Scientist: The target is a bacterial STAS domain-containing protein: MTLKIEKVSDGRKTVVRLSGRLRSEHLDELKTQIDGDQSRIALDLDGVTLVDVEVIRFLNACEESGVDLLNCWPYIREWMLREQH

The starting nanobody, numbered sequentially along its chain, is: QVQLVESGGGMVQPGGSLRLSCAASGFTSSDSVDSWVRRAPGKGPEWVSVIIEEAGIIPYADSVEGRFTISRDNAKNTLYLQMNSLKPEDTALYYCARHAQVADKARLYWGQGTQVTVSS

Colleague: All the structures and effects we discuss are computed predictions, not measurements, and real binding may differ.

Scientist: Does isoleucine 52 to alanine, together with histidine 99 to proline, give the target a stronger partner than the starting design?

Colleague: No, a weaker one is predicted. Ile52 in CDR2 rests against the target's Tyr75 and Trp79, and His99 in CDR3 against its Thr49, Trp73 and Tyr75. The mutant cannot be placed reliably. Both mutations may remove packing, but their effects can't be separated.

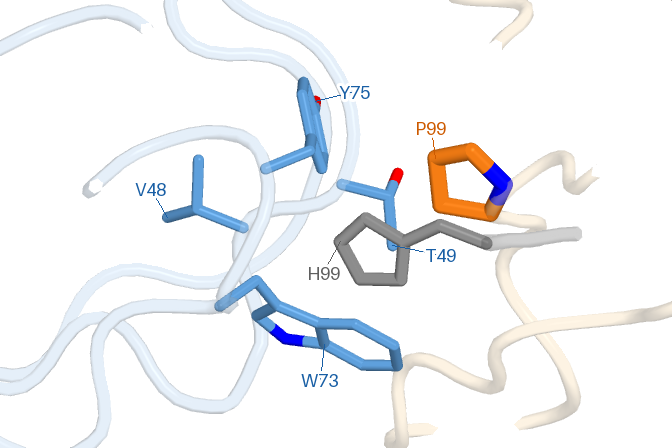
Histidine 99 to proline, with the old side chain gray, the new one orange, and target Val48, Thr49, Trp73 and Tyr75 blue. Dashes in these pictures mark polar contacts in a single prediction; the discussion ignores those that don't recur across predictions.

Scientist: Is isoleucine 58 to tyrosine a gain-of-affinity mutation?

Colleague: No, predicted affinity falls sharply. Ile58 in CDR2 lies against the target's Trp79. The mutant's binding arrangement is uncertain, so I can only infer that a bulky ring fits poorly there.

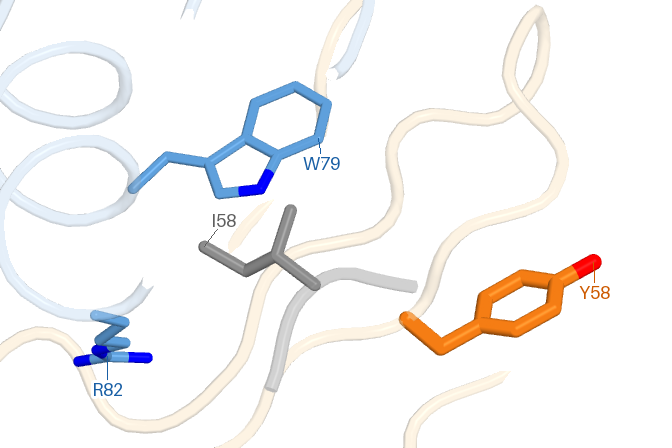
Isoleucine 58 to tyrosine, laid onto the earlier design's pose, near target Trp79 and Arg82.

Scientist: With valine 33 to tyrosine, is binding tightened or loosened?

Colleague: Loosened, going by the prediction. Val33 in CDR1 touches the target's Tyr75. No dependable structure emerges for the mutant, but a tyrosine may crowd a space that suits a compact side chain.

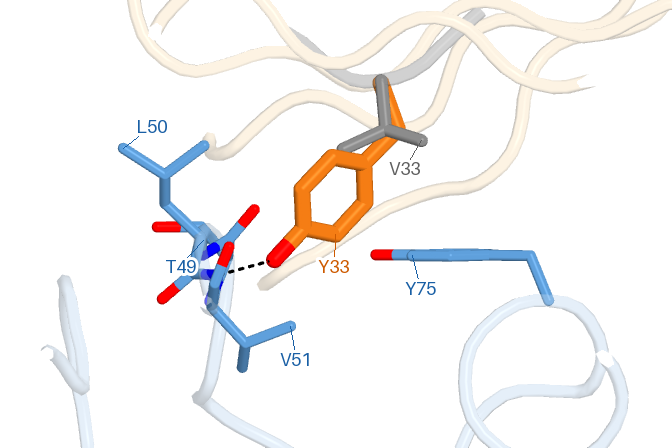
Valine 33 to tyrosine, near target Thr49, Leu50, Val51 and Tyr75.

Scientist: Does leucine 108 to serine improve binding?

Colleague: No, it is expected to make binding worse. Leu108 in CDR3 covers the target's Trp73 and Pro74. The serine's contacts are uncertain, though a small polar group would probably shield those rings less well.

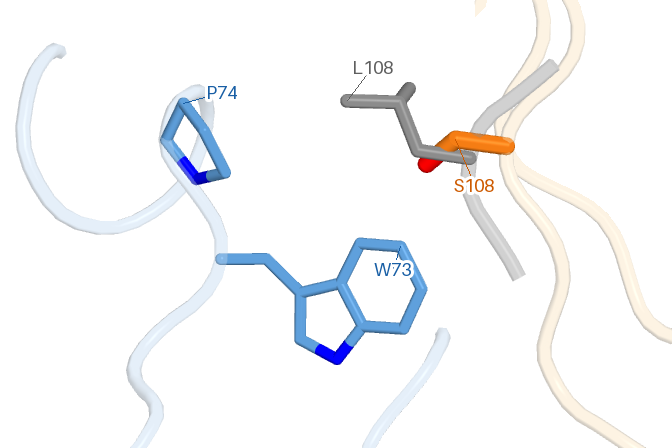
Leucine 108 to serine, beside target Trp73 and Pro74.

Scientist: Is the isoleucine 58 to valine mutant going to bind worse?

Colleague: No, about equally, as modelled. Valine still meets the target's Trp79, so one carbon fewer seems tolerable. Elsewhere, binder Asp31 loses its packing against target Arg21. The starting design remains the running best.

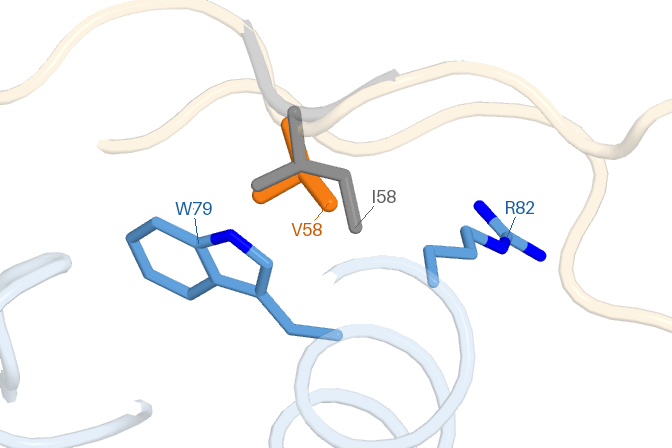
Isoleucine 58 to valine, near target Trp79 and Arg82.

Scientist: Does proline 59 to arginine give the target a stronger partner than the running best?

Colleague: No, a far weaker one is predicted. The backbone of Pro59 in CDR2 hydrogen-bonds to the target's Arg82. The mutant has no trustworthy placement, but losing proline's rigidity could disturb that bond, and a second positive charge might add repulsion.

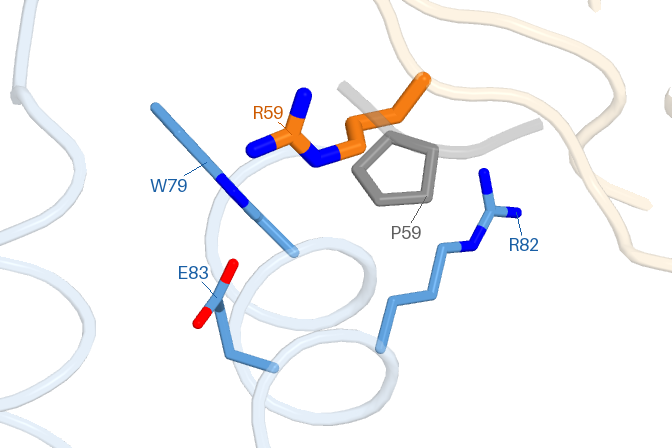
Proline 59 to arginine, laid onto the earlier design's pose, near target Trp79, Arg82 and Glu83.

Scientist: Do serine 32 to isoleucine and aspartate 104 to tryptophan together bring a gain in affinity?

Colleague: Yes, computed affinity improves greatly. Position 32 in CDR1 only grazes the target's Leu50, before and after. Asp104 in CDR3 has no consistent partner, whereas tryptophan spreads across the target's Thr2, Leu3, Lys4, Ser19 and Gly20. Binder Gln101 also gains packing against target Gly20 and hydrogen bonds to the target backbone at Gly47 and Thr49. The broad ring plausibly anchors the loop, although neither mutation is tested alone. Both enter the running best.

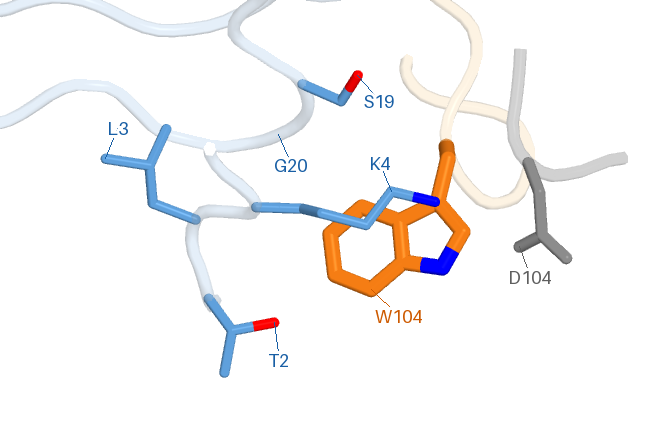
Aspartate 104 to tryptophan, with target Thr2, Leu3, Lys4, Ser19 and Gly20.

Scientist: With proline 59 to methionine, is binding tightened or loosened?

Colleague: Greatly loosened, the prediction suggests. In the running best, Pro59 both touches and hydrogen-bonds to the target's Arg82, while the mutant's contacts are unresolved. Since uncharged methionine also fares badly, the loss of proline's shape seems a better common explanation than charge.

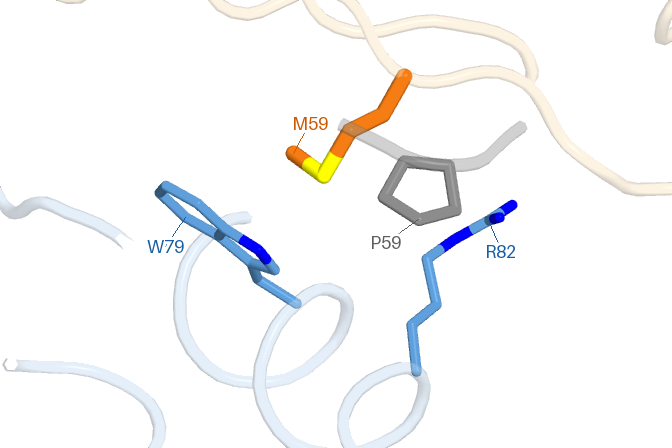
Proline 59 to methionine, near target Trp79 and Arg82.

Scientist: Does tryptophan 104 to threonine, with alanine 106 to aspartate, improve binding?

Colleague: No, predicted binding is much worse, with no reliable complex. Threonine probably cannot span the tryptophan's patch. Ala106, also in CDR3, sits against the target's Gly47, Thr49 and Trp73, where burying a charge could be costly. Either mutation, or both, may be responsible.

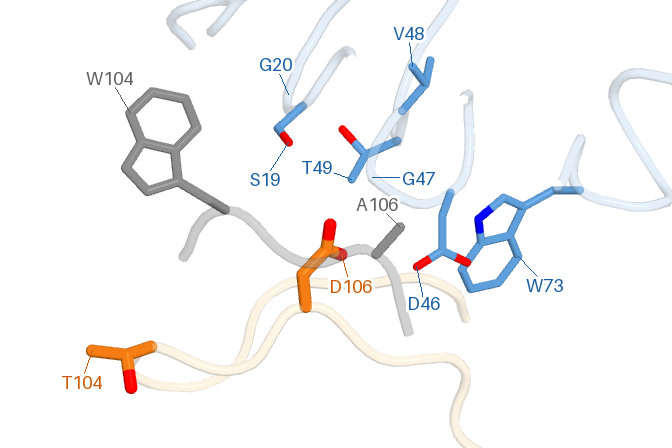
Tryptophan 104 to threonine and alanine 106 to aspartate, near target Ser19, Gly20, Gly47, Thr49 and Trp73.

Scientist: Is the aspartate 31 to tryptophan mutant going to bind worse?

Colleague: Yes, far worse, as computed. Asp31 in CDR1 touches the target's Arg21 and Leu50 and forms a salt bridge with that arginine. Tryptophan contacts target Thr49 and Leu50 but cannot pair with the charge. Binder Val50 also loses target Tyr75, and binder Gln101 loses target Gly20 and Gly47. The added bulk apparently cannot repay those losses.

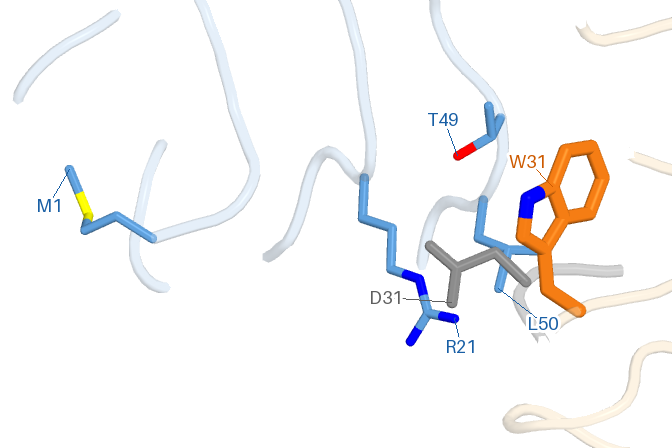
Aspartate 31 to tryptophan, near target Met1, Arg21, Thr49 and Leu50.

Scientist: Does lysine 105 to threonine give the target a stronger partner?

Colleague: No, an equivalent one is expected. Lys105 in CDR3 only brushes the target's Gly47, and threonine makes no lasting contact, so this side chain seems to contribute little. The running best keeps lysine.

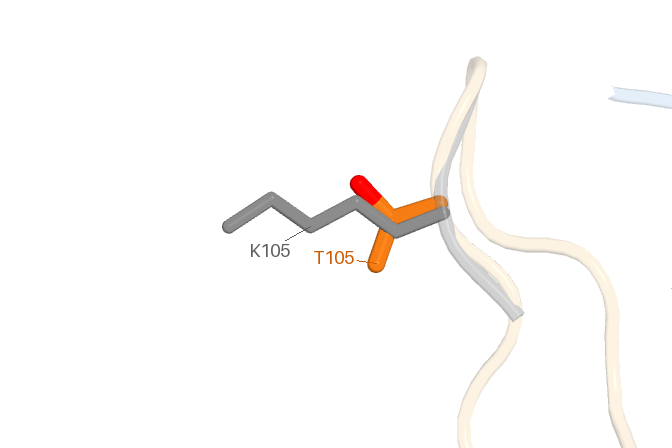
Lysine 105 to threonine, with no target residue close enough to be drawn.

Scientist: Is histidine 99 to serine a gain-of-affinity mutation?

Colleague: No, it greatly reduces predicted affinity. His99 nestles against the target's Thr49, Trp73 and Tyr75 and hydrogen-bonds to Trp73, which serine hardly reaches. Binder Gln101 also loses its packing against target Gly20 and both bonds to the target backbone. Leaving this space empty may unsettle the neighbouring part of CDR3.

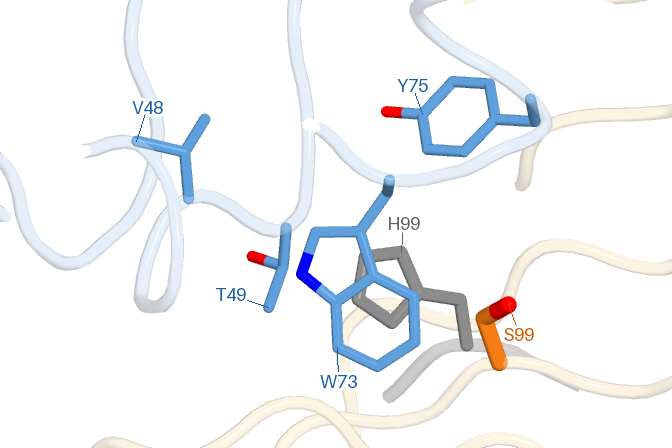
Histidine 99 to serine, near target Val48, Thr49, Trp73 and Tyr75.

Scientist: With isoleucine 58 to proline and tryptophan 104 to glutamine, is binding tightened or loosened?

Colleague: Much loosened, by the look of the prediction, and the mutant's position is unclear. Proline may distort CDR2 where Ile58 meets the target's Trp79, while glutamine lacks the flat face that covers the target's N-terminal patch. The blame can't be assigned to either alone.

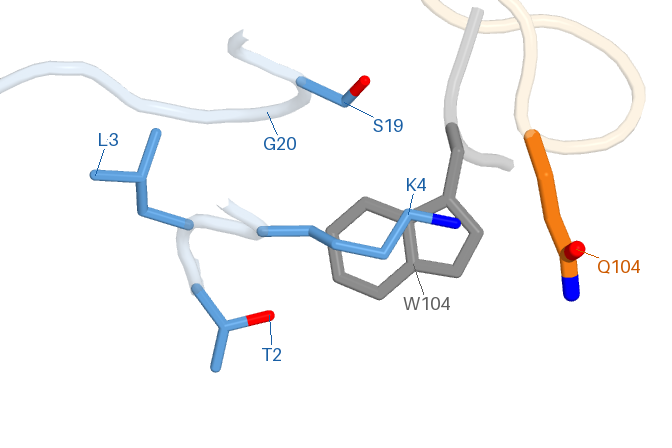
Tryptophan 104 to glutamine, laid onto the earlier design's pose, near target Thr2, Leu3, Lys4, Ser19 and Gly20.

Scientist: Does aspartate 31 to tyrosine improve binding?

Colleague: No, modelled binding is far worse. Tyrosine finds no stable contact, and the salt bridge to target Arg21 disappears. Binder Ile52 and Glu54 now touch target Leu50, but binder Gln101 loses its Gly20 contact and both bonds to the target backbone. Two aromatic replacements thus suggest that a small acidic residue matters here.

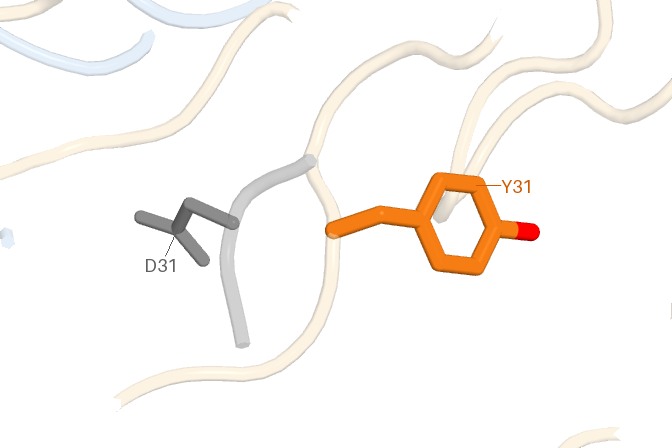
Aspartate 31 to tyrosine, with the old binder laid onto the new pose and no target residue close enough to be drawn.

Scientist: Is the isoleucine 52 to valine mutant going to bind worse?

Colleague: No, it is predicted to bind better. Valine keeps the contacts with the target's Tyr75 and Trp79, and the neighbouring binder residue Glu53 now reaches target Leu50. A slightly smaller hydrophobic side chain may let CDR2 settle more comfortably. Val52 joins the running best.

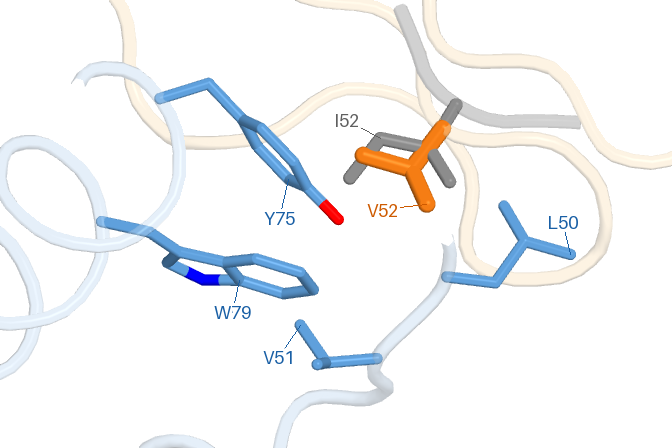
Isoleucine 52 to valine, near target Leu50, Val51, Tyr75 and Trp79.

Scientist: Does alanine 55 to tyrosine give the target a stronger partner than the running best?

Colleague: No, a comparable one, as computed. Ala55 in CDR2 skims the target's Val51, Asp52 and Trp79. Tyrosine lies against target Val53 and Trp79, but the binder's Val52 loses its own contact with Trp79. Gain and loss may cancel, and alanine stays.

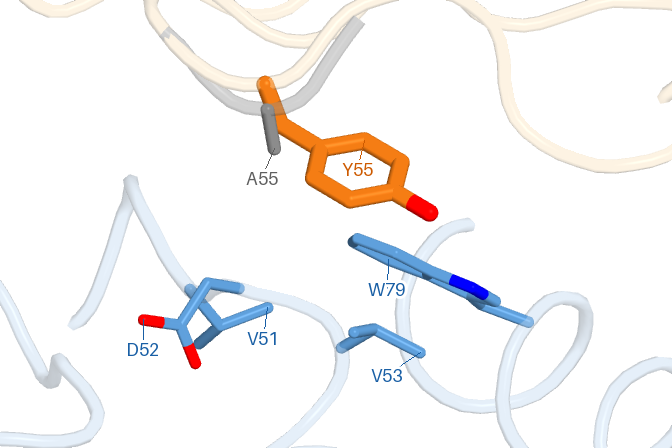
Alanine 55 to tyrosine, near target Val51, Asp52, Val53 and Trp79.

Scientist: Is histidine 99 to leucine a gain-of-affinity mutation?

Colleague: Yes, predicted affinity improves. In the running best, His99 touches the target's Trp73 and Tyr75, and leucine meets both plus Thr49. A nonpolar side chain may suit these aromatic rings better. That seems to outweigh the lost contacts of binder Trp47 with target Tyr75 and binder Ala106 with target Thr49, and the lost bond from binder Gln101 to that threonine's backbone. Leu99 is carried forward.

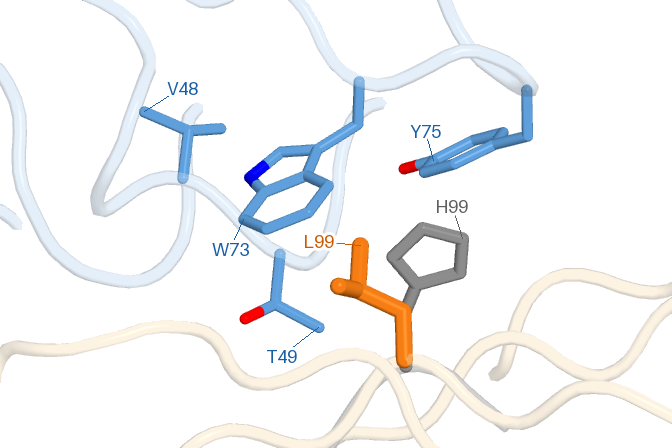
Histidine 99 to leucine, near target Val48, Thr49, Trp73 and Tyr75.

Scientist: With glutamine 101 to methionine, is binding tightened or loosened?

Colleague: Loosened, according to the prediction. Gln101 in CDR3 touches the target's Gly20 and Thr49, and hydrogen-bonds to Thr49 and the Gly47 backbone. Methionine retains only the Thr49 packing. Binder Val33 also loses target Thr49, and binder Trp104 loses target Met1. The two side chains are similar in length, so the amide is probably what counts.

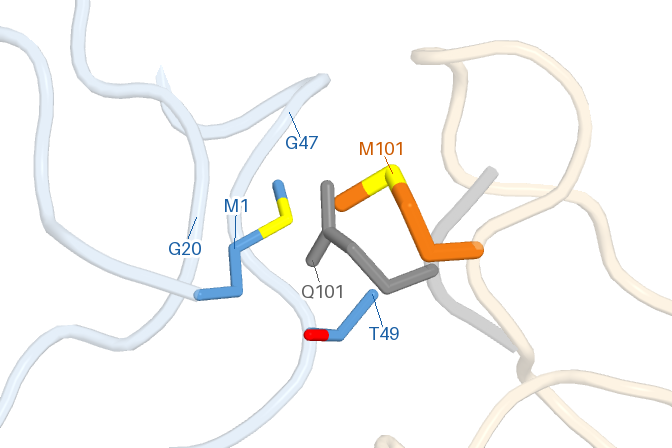
Glutamine 101 to methionine, near target Met1, Gly20, Gly47 and Thr49.

Scientist: Does leucine 99 to isoleucine improve binding?

Colleague: No, it is expected to make binding worse. Isoleucine touches the same target residues, Thr49, Trp73 and Tyr75, and binder Ala106 even regains Thr49, so the contacts don't explain the drop. Branching nearer the backbone may fit less well.

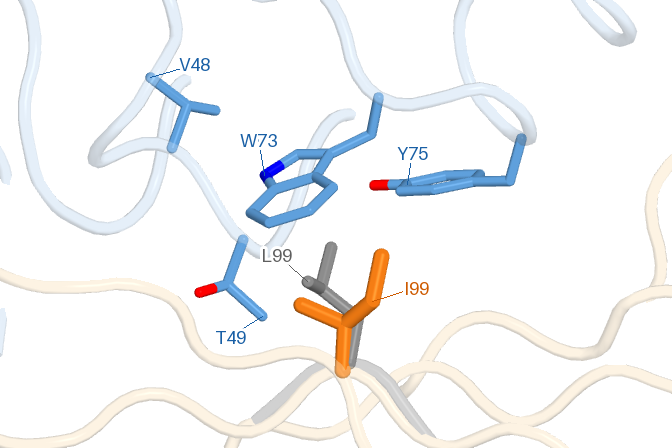
Leucine 99 to isoleucine, near target Val48, Thr49, Trp73 and Tyr75.

Scientist: Which design is best overall?

Colleague: The one combining serine 32 to isoleucine, isoleucine 52 to valine, histidine 99 to leucine and aspartate 104 to tryptophan. It is predicted to bind far better than the start, with a confidently modelled interface. Its sequence is: QVQLVESGGGMVQPGGSLRLSCAASGFTSSDIVDSWVRRAPGKGPEWVSVIVEEAGIIPYADSVEGRFTISRDNAKNTLYLQMNSLKPEDTALYYCARLAQVAWKARLYWGQGTQVTVSS

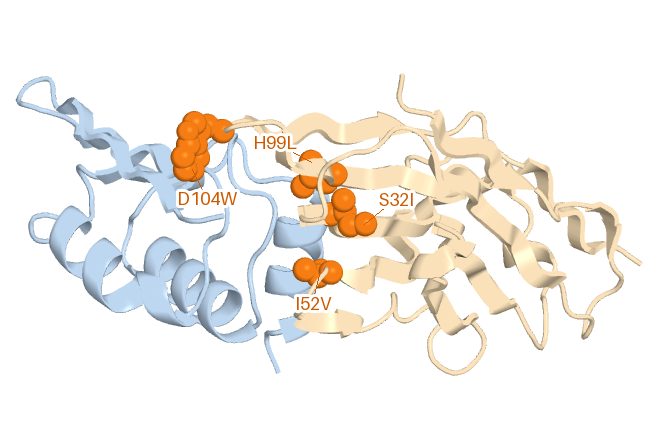
The final complex, with the target pale blue, the binder pale orange, and side chains that differ from the start as orange spheres.

Scientist: So what does this target want from a binder?

Colleague: The predictions favor closely fitted hydrophobic side chains against the target's Trp73, Tyr75 and Trp79. On the binder, that means valine at 33, 50 and 52, isoleucine or valine at 58, and leucine at 99 and 108. They also favor a broad tryptophan at 104 over the target's N-terminal residues, Ser19 and Gly20.

The favored polar contacts join binder Asp31 to target Arg21, binder Gln101 to target Gly47 and Thr49, and the backbone of binder Pro59 to target Arg82. Binder Glu54 pairs with target Arg21 and Arg23, and framework Trp47 meets target Pro74, Glu78 and Arg82, though these two, like Val50, are never varied.

On the binder, the predictions argue against aromatic bulk at 31, 33 and 58, serine at 99 or 108, isoleucine at 99, and giving up the proline at 59 or the amide at 101.